Design review of a minibinder against Treponema YjcQ

The target was the YjcQ protein from Treponema: MKNTAKNTIVCYNANMTKAFKTIYTLLNRLEKGLDYEDFDAEKEISPKALKITENRWNAYIKMLNDAGYITGVRIDDYINGEIDIDISEISLTLQGLQYLAENTMMVRMWNAFKTVKEVKDTIVP

The starting design was a 67-residue minibinder: HHHHHEDREIEMERQMFKVAASFQKTESKKLKEMKKNGASKEEISQFLASFEKKFEKAMQAIVKAYQ

This is the structural model for those sequences.
């Protein structure tokens, strides 16, 4: 009894799974961090904590910031292509909370990937 | 090399994220409007099914563009 969403996920590249899983995890940890005065962003959502490269992490932080889902991030782009990102003051916006909380097609498809074994050639730590 | 391939994958993911975020906003707005206007359970179900197909097509188009 396969639904259309699962067939579409099979047609998607495994990169869809990595990106959405990581972004969901990042936002979820920020949301949970609202309950704690001592939330440690480096411990919870650093590249090491999310098990992704710095290059991917930089891109994802920029994407979330551009979308208005996070705030309190300082992004310094240098002429030589280096990027410095300071997340010490990072927090969710209302839009980020709404994105995380809504039961959307994206969330259902992400959950479907979790219940179906990933393509072996996808490296998700 | 690996960095080059990773950047293309990230750009595809960026496009997927951007489009998915747009679809989510549109879906939320339409559902709110439909509920405000007294839409039936069946009407909401039909909208969600149609919207899912559009989302699937948009994601497939992005994957194909970055193949």
């Amino acid at each position: 009894m396969k639904n259309t969403a699962k067939n579409t996920i099979v047609c998607y590249n495994a990169n869809m799974t990595k990106a959405f899983k990581t972004i969901y995890t990042l936002l979820n940890r920020l949301e949970k961090g609202l309950d704690y005065e001592d939330f440690d962003a480096e411990k919870e959502i650093s590249p090491k904590a999310l098990k992704i490269t710095e290059n991917r992490w930089n891109a994802y932080i920029k994407m979330l910031n551009d979308a208005g889902y996070i705030t309190g991030v300082r992004i310094d782009d240098y002429i030589n292509g280096e990027i410095d990102i300071d997340i010490s003051e990072i927090s969710l916006t209302l839009q980020g909370l709404q994105y995380l909380a809504e039961n959307t097609m994206m969330v259902r498809m992400w959950n479907a990937f979790k219940t179906v074994k990933e393509v072996k050639d996808t490296i998700v730590p | 090399h690996h960095h080059h391939h990773e950047d293309r994958e990230i750009e595809m993911e960026r496009q997927m994220f951007k489009v998915a975020a747009s679809f989510q906003k549109t879906e939320s707005k339409k559902l709110k409007e439909m509920k405000k206007n007294g839409a039936s359970k069946e009407e909401i179900s039909q909208f969600l099914a149609s919207f899912e197909k559009k989302f699937e097509k948009a994601m497939q188009a992005i994957v194909k563009a970055y193949q």

Every effect described here came from comparing predicted interfaces, so structures and outcomes alike were computed rather than measured.

The first mutant, E9V+F17Q+A21S in the binder's first helix, was predicted to weaken binding relative to the starting design. Neither sequence could be placed reliably on the target, so there were no contacts to explain the difference.

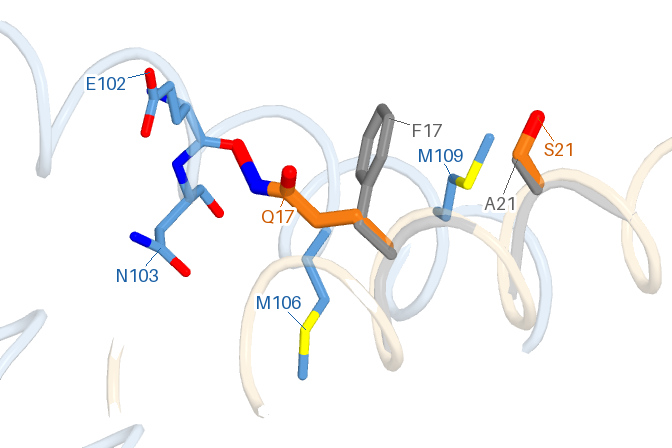
F17Q+A21S near target E102, N103, M106 and M109, with the earlier binder overlaid on the new pose (old side chains gray, new ones orange, target residues blue). In every panel, a dashed line is a polar contact in that particular model; the discussion ignores those that don't recur across predictions.

E6A+E9Y+F17P, also made on the starting design, came out behind in the prediction. Its position on the target was again uncertain. Proline tends to disrupt a helix, which may have mattered at binder position 17, but its effect could not be separated from the removal of two glutamates.

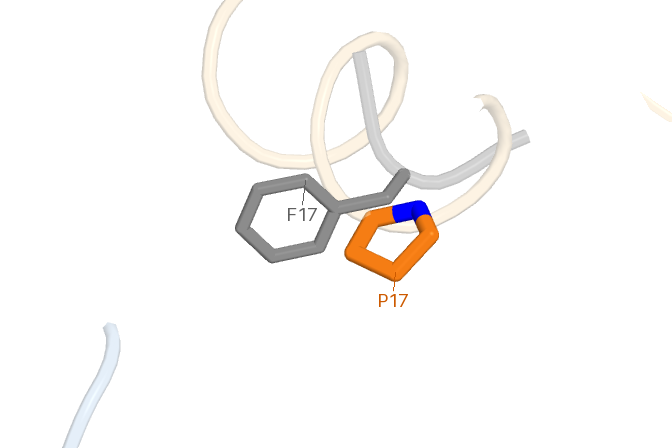
F17P, with the earlier binder overlaid on the new pose and no target residue near enough to draw.

With E27I, the modelled interaction got stronger. The binder now took up a defined position, with I27 on its first helix lying against target M105 and M109. Those methionines offered a nonpolar surface, which probably suited isoleucine better than a charged glutamate that would have had to give up its surrounding water. This mutant became the working design.

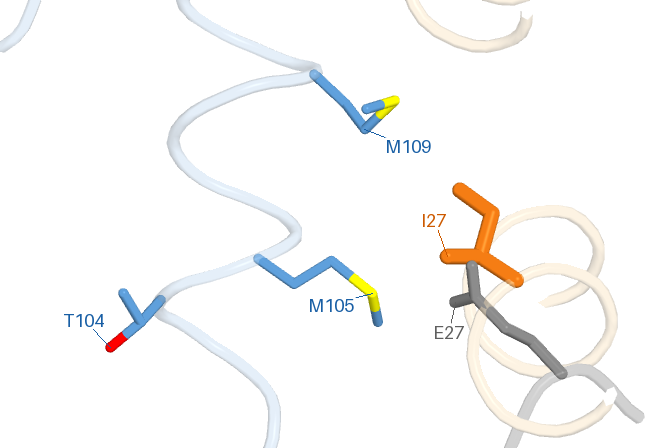
E27I with target T104, M105 and M109.

E13F+F17A+E56R was expected to reduce affinity sharply, and the binder no longer had a dependable placement. In the working design, binder E13 formed a salt bridge with target R56 and a hydrogen bond with target Y60. Binder F17 sat among target F20, I23, M63, L64, A67 and Y69, while binder E56, on the second helix, rested against target V116. Losing the polar pairings and emptying the hydrophobic pocket were both plausible causes, though neither was tested alone.

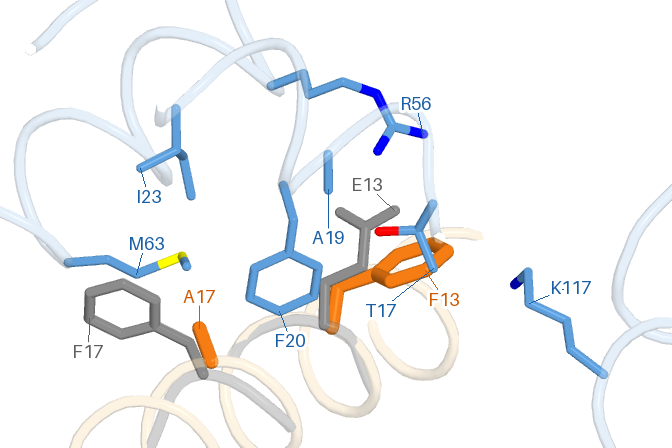
E13F+F17A overlaid on the earlier pose, with target T17, A19, F20, I23, R56, M63 and K117.

For A21M+M59L, computed binding went down and the docking became uncertain. Binder A21 had only grazed target Y69, whereas binder M59 had lain against target W110 and F113. Methionine may have been too large for the first site, or branched leucine a poorer match for the aromatic rings at the second.

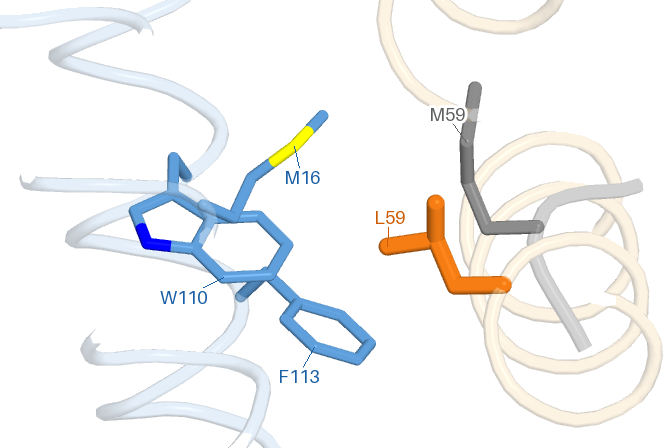
M59L with target M16, W110 and F113.

Q60N, which shortened an amide side chain on the second helix, was predicted to weaken binding. Its faint contacts moved from target F113 and V116 to target I9, Y12 and F113 as the binder shifted. New packing appeared around target Y12 and N15, but binder E6 lost its salt bridge to target R56, binder Q24 its hydrogen bond to target E102, and binder L48 its contact with target R108. Those distant losses may have outweighed the gains.

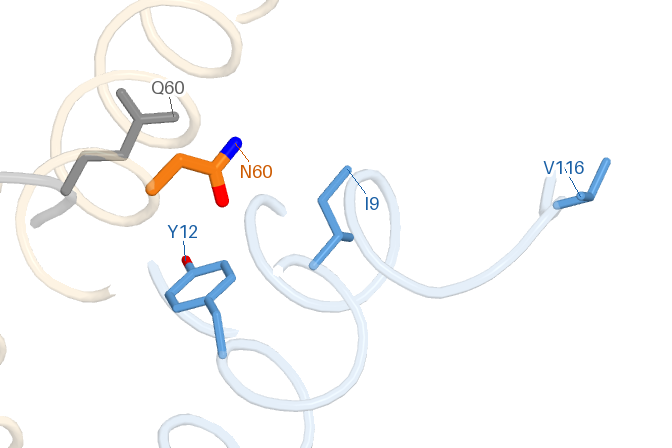
Q60N with target I9, Y12 and V116.

Q24M came out behind the working design in the prediction. Binder Q24, on the first helix, had packed against target Y99, E102 and M106 while hydrogen bonding to the Y99 backbone and to E102. Methionine could not replace those bonds, and the mutant had no reliable placement, suggesting that this version of the binder depended on them.

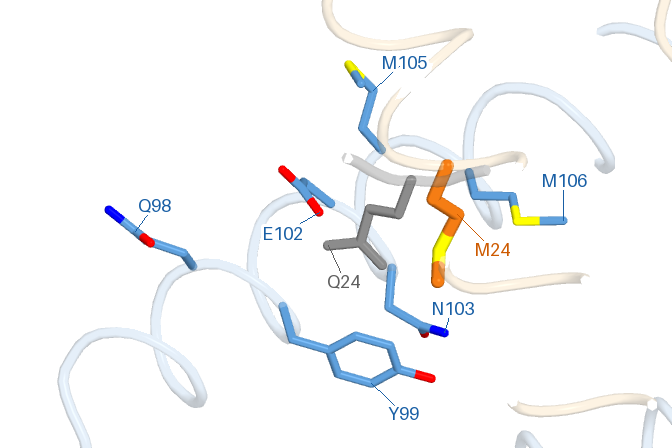
Q24M with target Q98, Y99, E102, N103, M105 and M106.

E9W+L48V+E56L made the modelled interaction much weaker and left the complex poorly defined. The mutations removed the salt bridge from binder E9 to target R56 and altered binder L48 and E56, which had rested on target R108 and V116 respectively. Trading an acid for a bulky tryptophan beside an arginine was a reasonable suspect, but any of the three could have contributed.

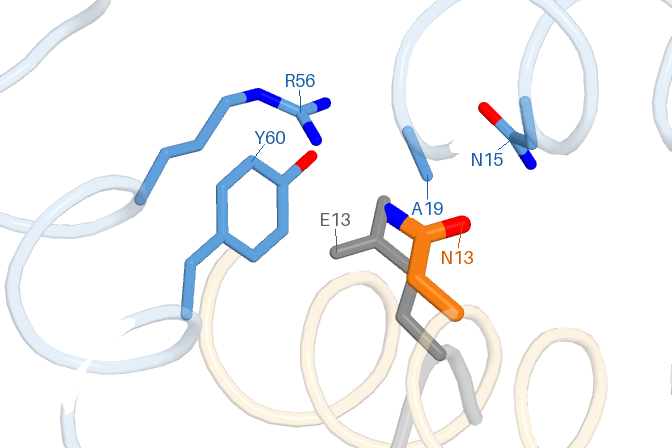
E13N, from a separate mutant, with target N15, A19, R56 and Y60.

E13N+I27F+S28T, tried just before E9W+L48V+E56L on the same working design, was likewise expected to reduce affinity greatly and could not be docked with confidence. Asparagine lacked the charge that had paired binder E13 with target R56. The other mutations altered binder I27, against target M105 and M109, and binder S28, which had hydrogen bonded to target E102. Both mutants had thus removed an acidic partner of target R56, one through E13N and the other through E9W.

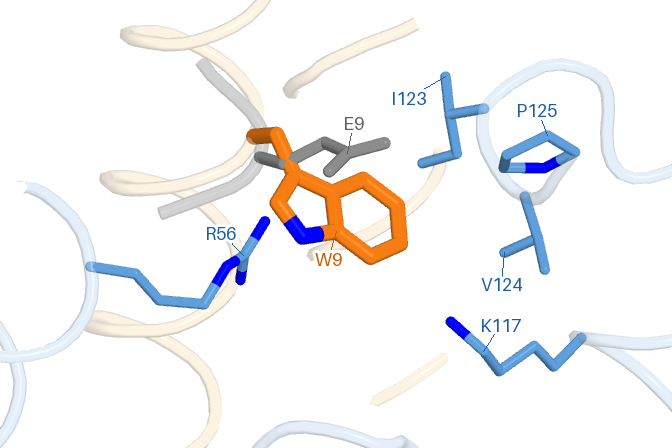
E9W overlaid on the earlier pose, with target R56, K117, I123, V124 and P125.

K25R+E52M was predicted to strengthen binding by a wide margin. Binder K25 had lacked a steady partner, but R25 reached target E102 to form a salt bridge. On the second helix, binder E52 had paired with target R108 and touched target M109 and A112, whereas M52 settled among target M106, M109, W110 and F113. The binder also shifted, bringing its F17 against target Y99 and moving a hydrogen bond of its Q24 from target E102 to N103. A flexible nonpolar side chain probably suited the patch of methionines and aromatic rings, although the gain could not be divided between the mutations. Both joined E27I in the working design.

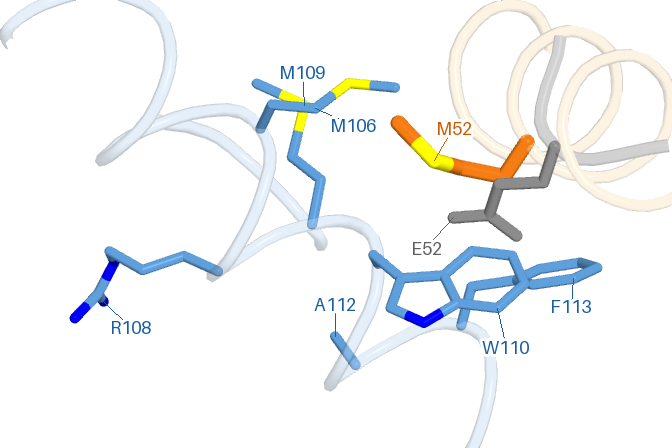
E52M with target M106, R108, M109, W110, A112 and F113.

Q24M, repeated on this new background, left computed binding essentially unchanged and was not kept. Methionine gave up the hydrogen bonds to target N103 and the Y99 backbone but retained the surrounding packing and added target I9, while binder F17 lost contact with target F20. The interface may by then have been supported well enough elsewhere to tolerate exchanging polar bonds for packing.

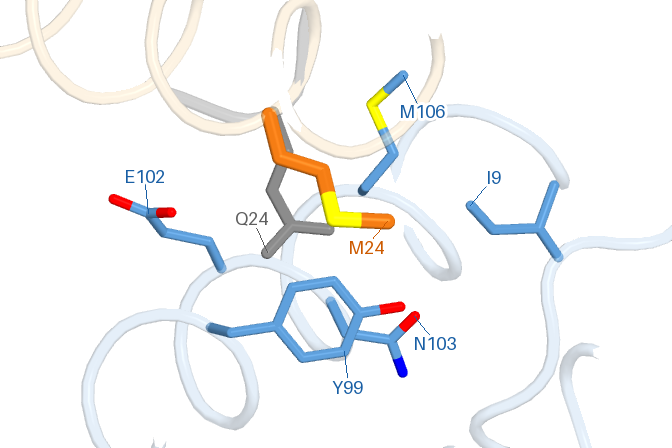
Q24M with target I9, Y99, E102, N103 and M106.

After the single mutation I10Q, computed binding went down steeply and the binder had no clear position. Binder I10, early in the first helix, had lain against target N55, R56 and A59. Although two of those neighbours were polar, their carbon portions and the alanine apparently favored a compact hydrophobic partner over a flexible amide.

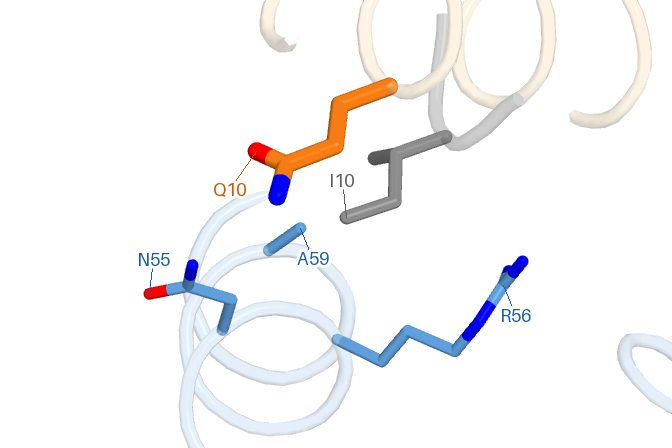
I10Q with target N55, R56 and A59.

R14K+E56V came out far behind in the prediction. Both binder positions kept their partners, with 14 against target M63 and 56 against target W110, so the local contacts explained little. Elsewhere, binder Q24 lost its hydrogen bond to the target Y99 backbone and binder F55 came away from target W110, hinting at an indirect effect.

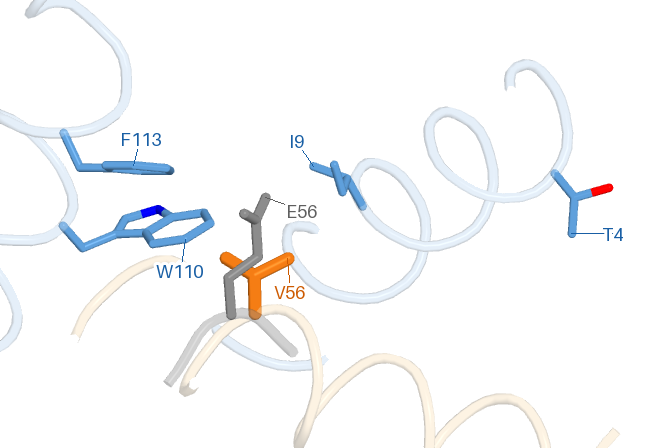
E56V with target T4, I9, W110 and F113.

L48Q+A49N+Q60N, all on the second helix, was expected to enhance affinity. Binder Q48 kept the leucine's contact with target M109, and binder N49 packed against target F113, which alanine had only brushed. Binder N60 stayed at the fringe near target I9 and Y12, while binder L31 eased away from target M109. Fuller contact with target F113 was a possible reason for the gain. Q60N had been unfavorable alone on an earlier background, so it may simply have been tolerated here. All three were carried into the working design.

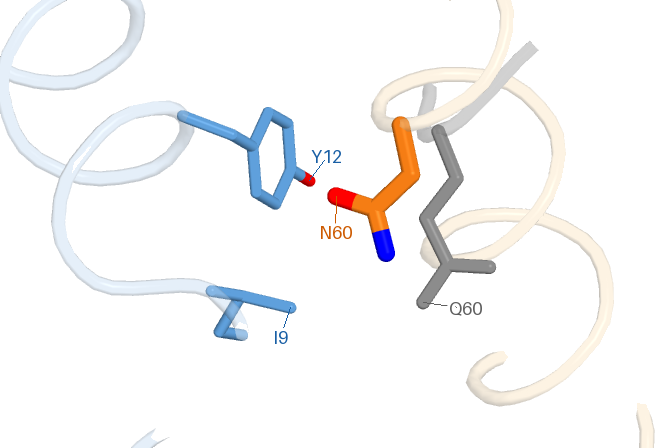
Q60N with target I9 and Y12.

With M16L+Q24F+Q48M, the modelled interaction got weaker. Binder L16 still met target M16 and F20 but no longer reached target Y12. Binder F24 kept the glutamine's neighbours and added target I9, at the cost of the hydrogen bond to target N103, and binder M48 remained on target M109. Binder F17 and M59 also lost target F20 and Y12 respectively. Despite some new contacts elsewhere, looser packing on those two rings may have been the main cost.

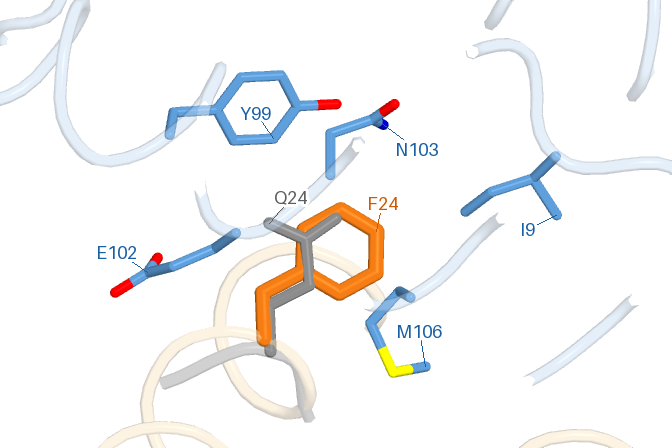
Q24F with target I9, Y99, E102, N103 and M106.

S28Y+F55V+M59A was predicted to weaken binding severely. Binder position 28 stayed against target E102, but the smaller side chains on the second helix changed partners as the binder moved. Binder F55 had spanned target M16, M106 and W110, whereas V55 met target M109 and F113, and binder position 59 went from target Y12 to F113. Binder F17 and A20 both lost target F20. The two large side chains had probably helped seat the helices, though neither was isolated.

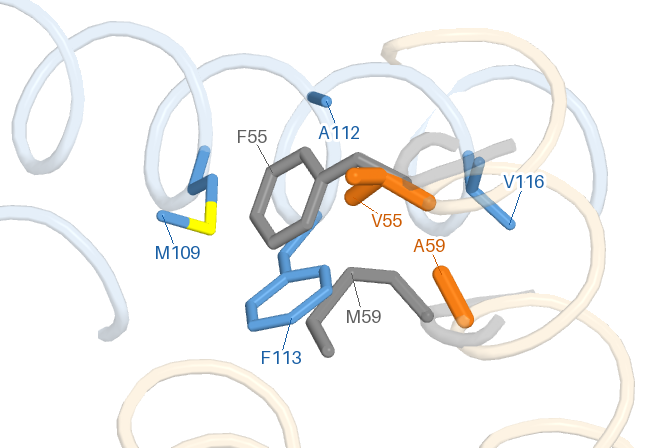
F55V+M59A with target M109, A112, F113 and V116, the earlier binder overlaid on the new pose.

E13F+L31V+E56A sent computed binding far down. Binder F13 packed broadly against target M16, A19, F20, I23, Y60 and M63, but could not make the glutamate's salt bridge to target R56 or its hydrogen bond to Y60. Binder E56 had paired with target K117 and lain against target I9 and W110, whereas A56 met only target F113. Binder position 31 lost its marginal contacts, and in the shifted complex binder Q24 parted from target N103. Added hydrophobic contact seemingly did not make up for the lost polar pairings.

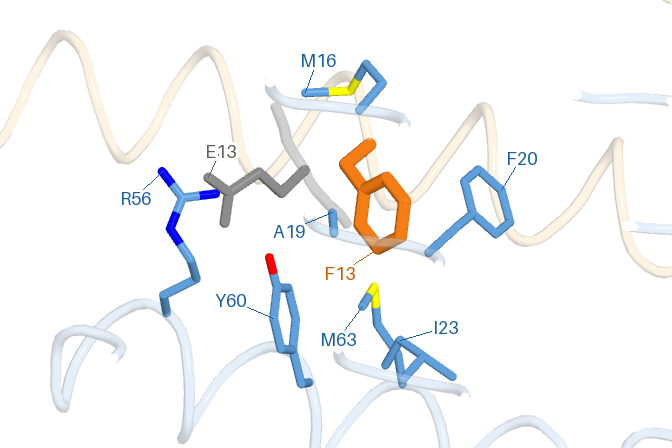
E13F with target M16, A19, F20, I23, R56, Y60 and M63.

Q24K was expected to reduce affinity drastically, and the placement became unreliable. Binder Q24 had been tucked among target Y99, E102, N103 and M106, hydrogen bonded to N103. Since uncharged methionine had been tolerated there on one background, the likely problem was partly burying a positive charge, even with target E102 nearby.

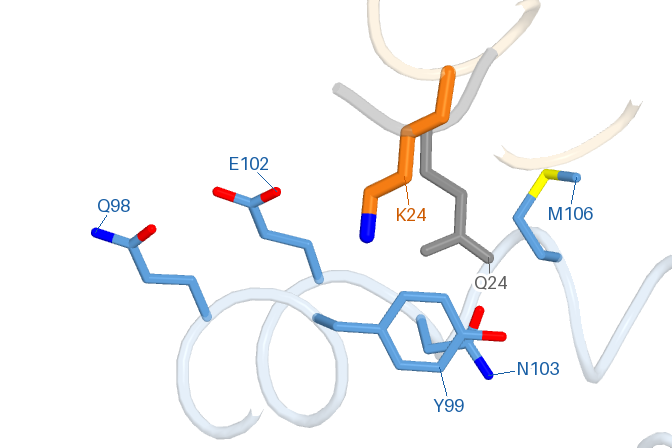
Q24K with target Q98, Y99, E102, N103 and M106.

The best design overall carried K25R+E27I+L48Q+A49N+E52M+Q60N. It came out far ahead of the starting design in the prediction and had a confidently modelled interface.

Its sequence was: HHHHHEDREIEMERQMFKVAASFQRTISKKLKEMKKNGASKEEISQFQNSFMKKFEKAMNAIVKAYQ

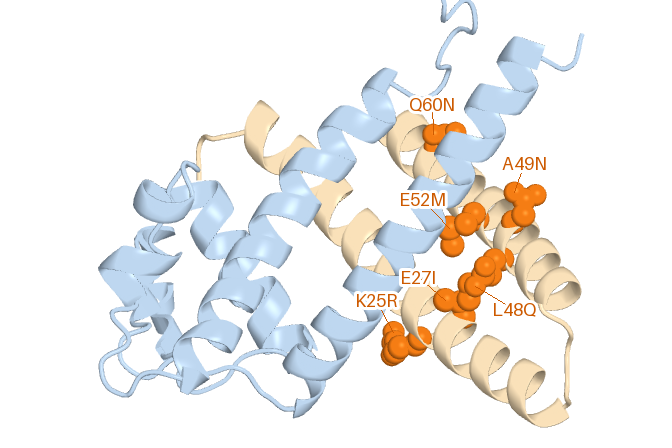
The whole final complex, with the target pale blue, the binder pale orange and side chains that differ from the start as orange spheres.

The predictions favored a hydrophobic centre built from both binder helices. On the first, they favored aromatic F17 in the pocket lined by target F20, I23, M63, L64, Y69 and Y99, with isoleucine at binder position 10 against target N55 and R56 and at position 27 against target M109. On the second, they favored large nonpolar side chains, with binder M52 and F55 on the patch around target M106 and W110, and binder M59 on target Y12. The two isoleucines were supported by single mutations, while the other preferences were inferred from combined ones.

Around that centre, the predictions favored matched polar groups: acids at binder positions 9 and 13 for target R56, an acid at binder position 56 near target W110 and K117, and a neutral glutamine at binder position 24 for target N103. The role of binder R25 was less certain, since its salt bridge was not among the final contacts. The changes to avoid, judging by these predictions, were a polar amide at binder position 10, lysine at 24, loss of those three acids, and smaller side chains at 17, 55 and 59.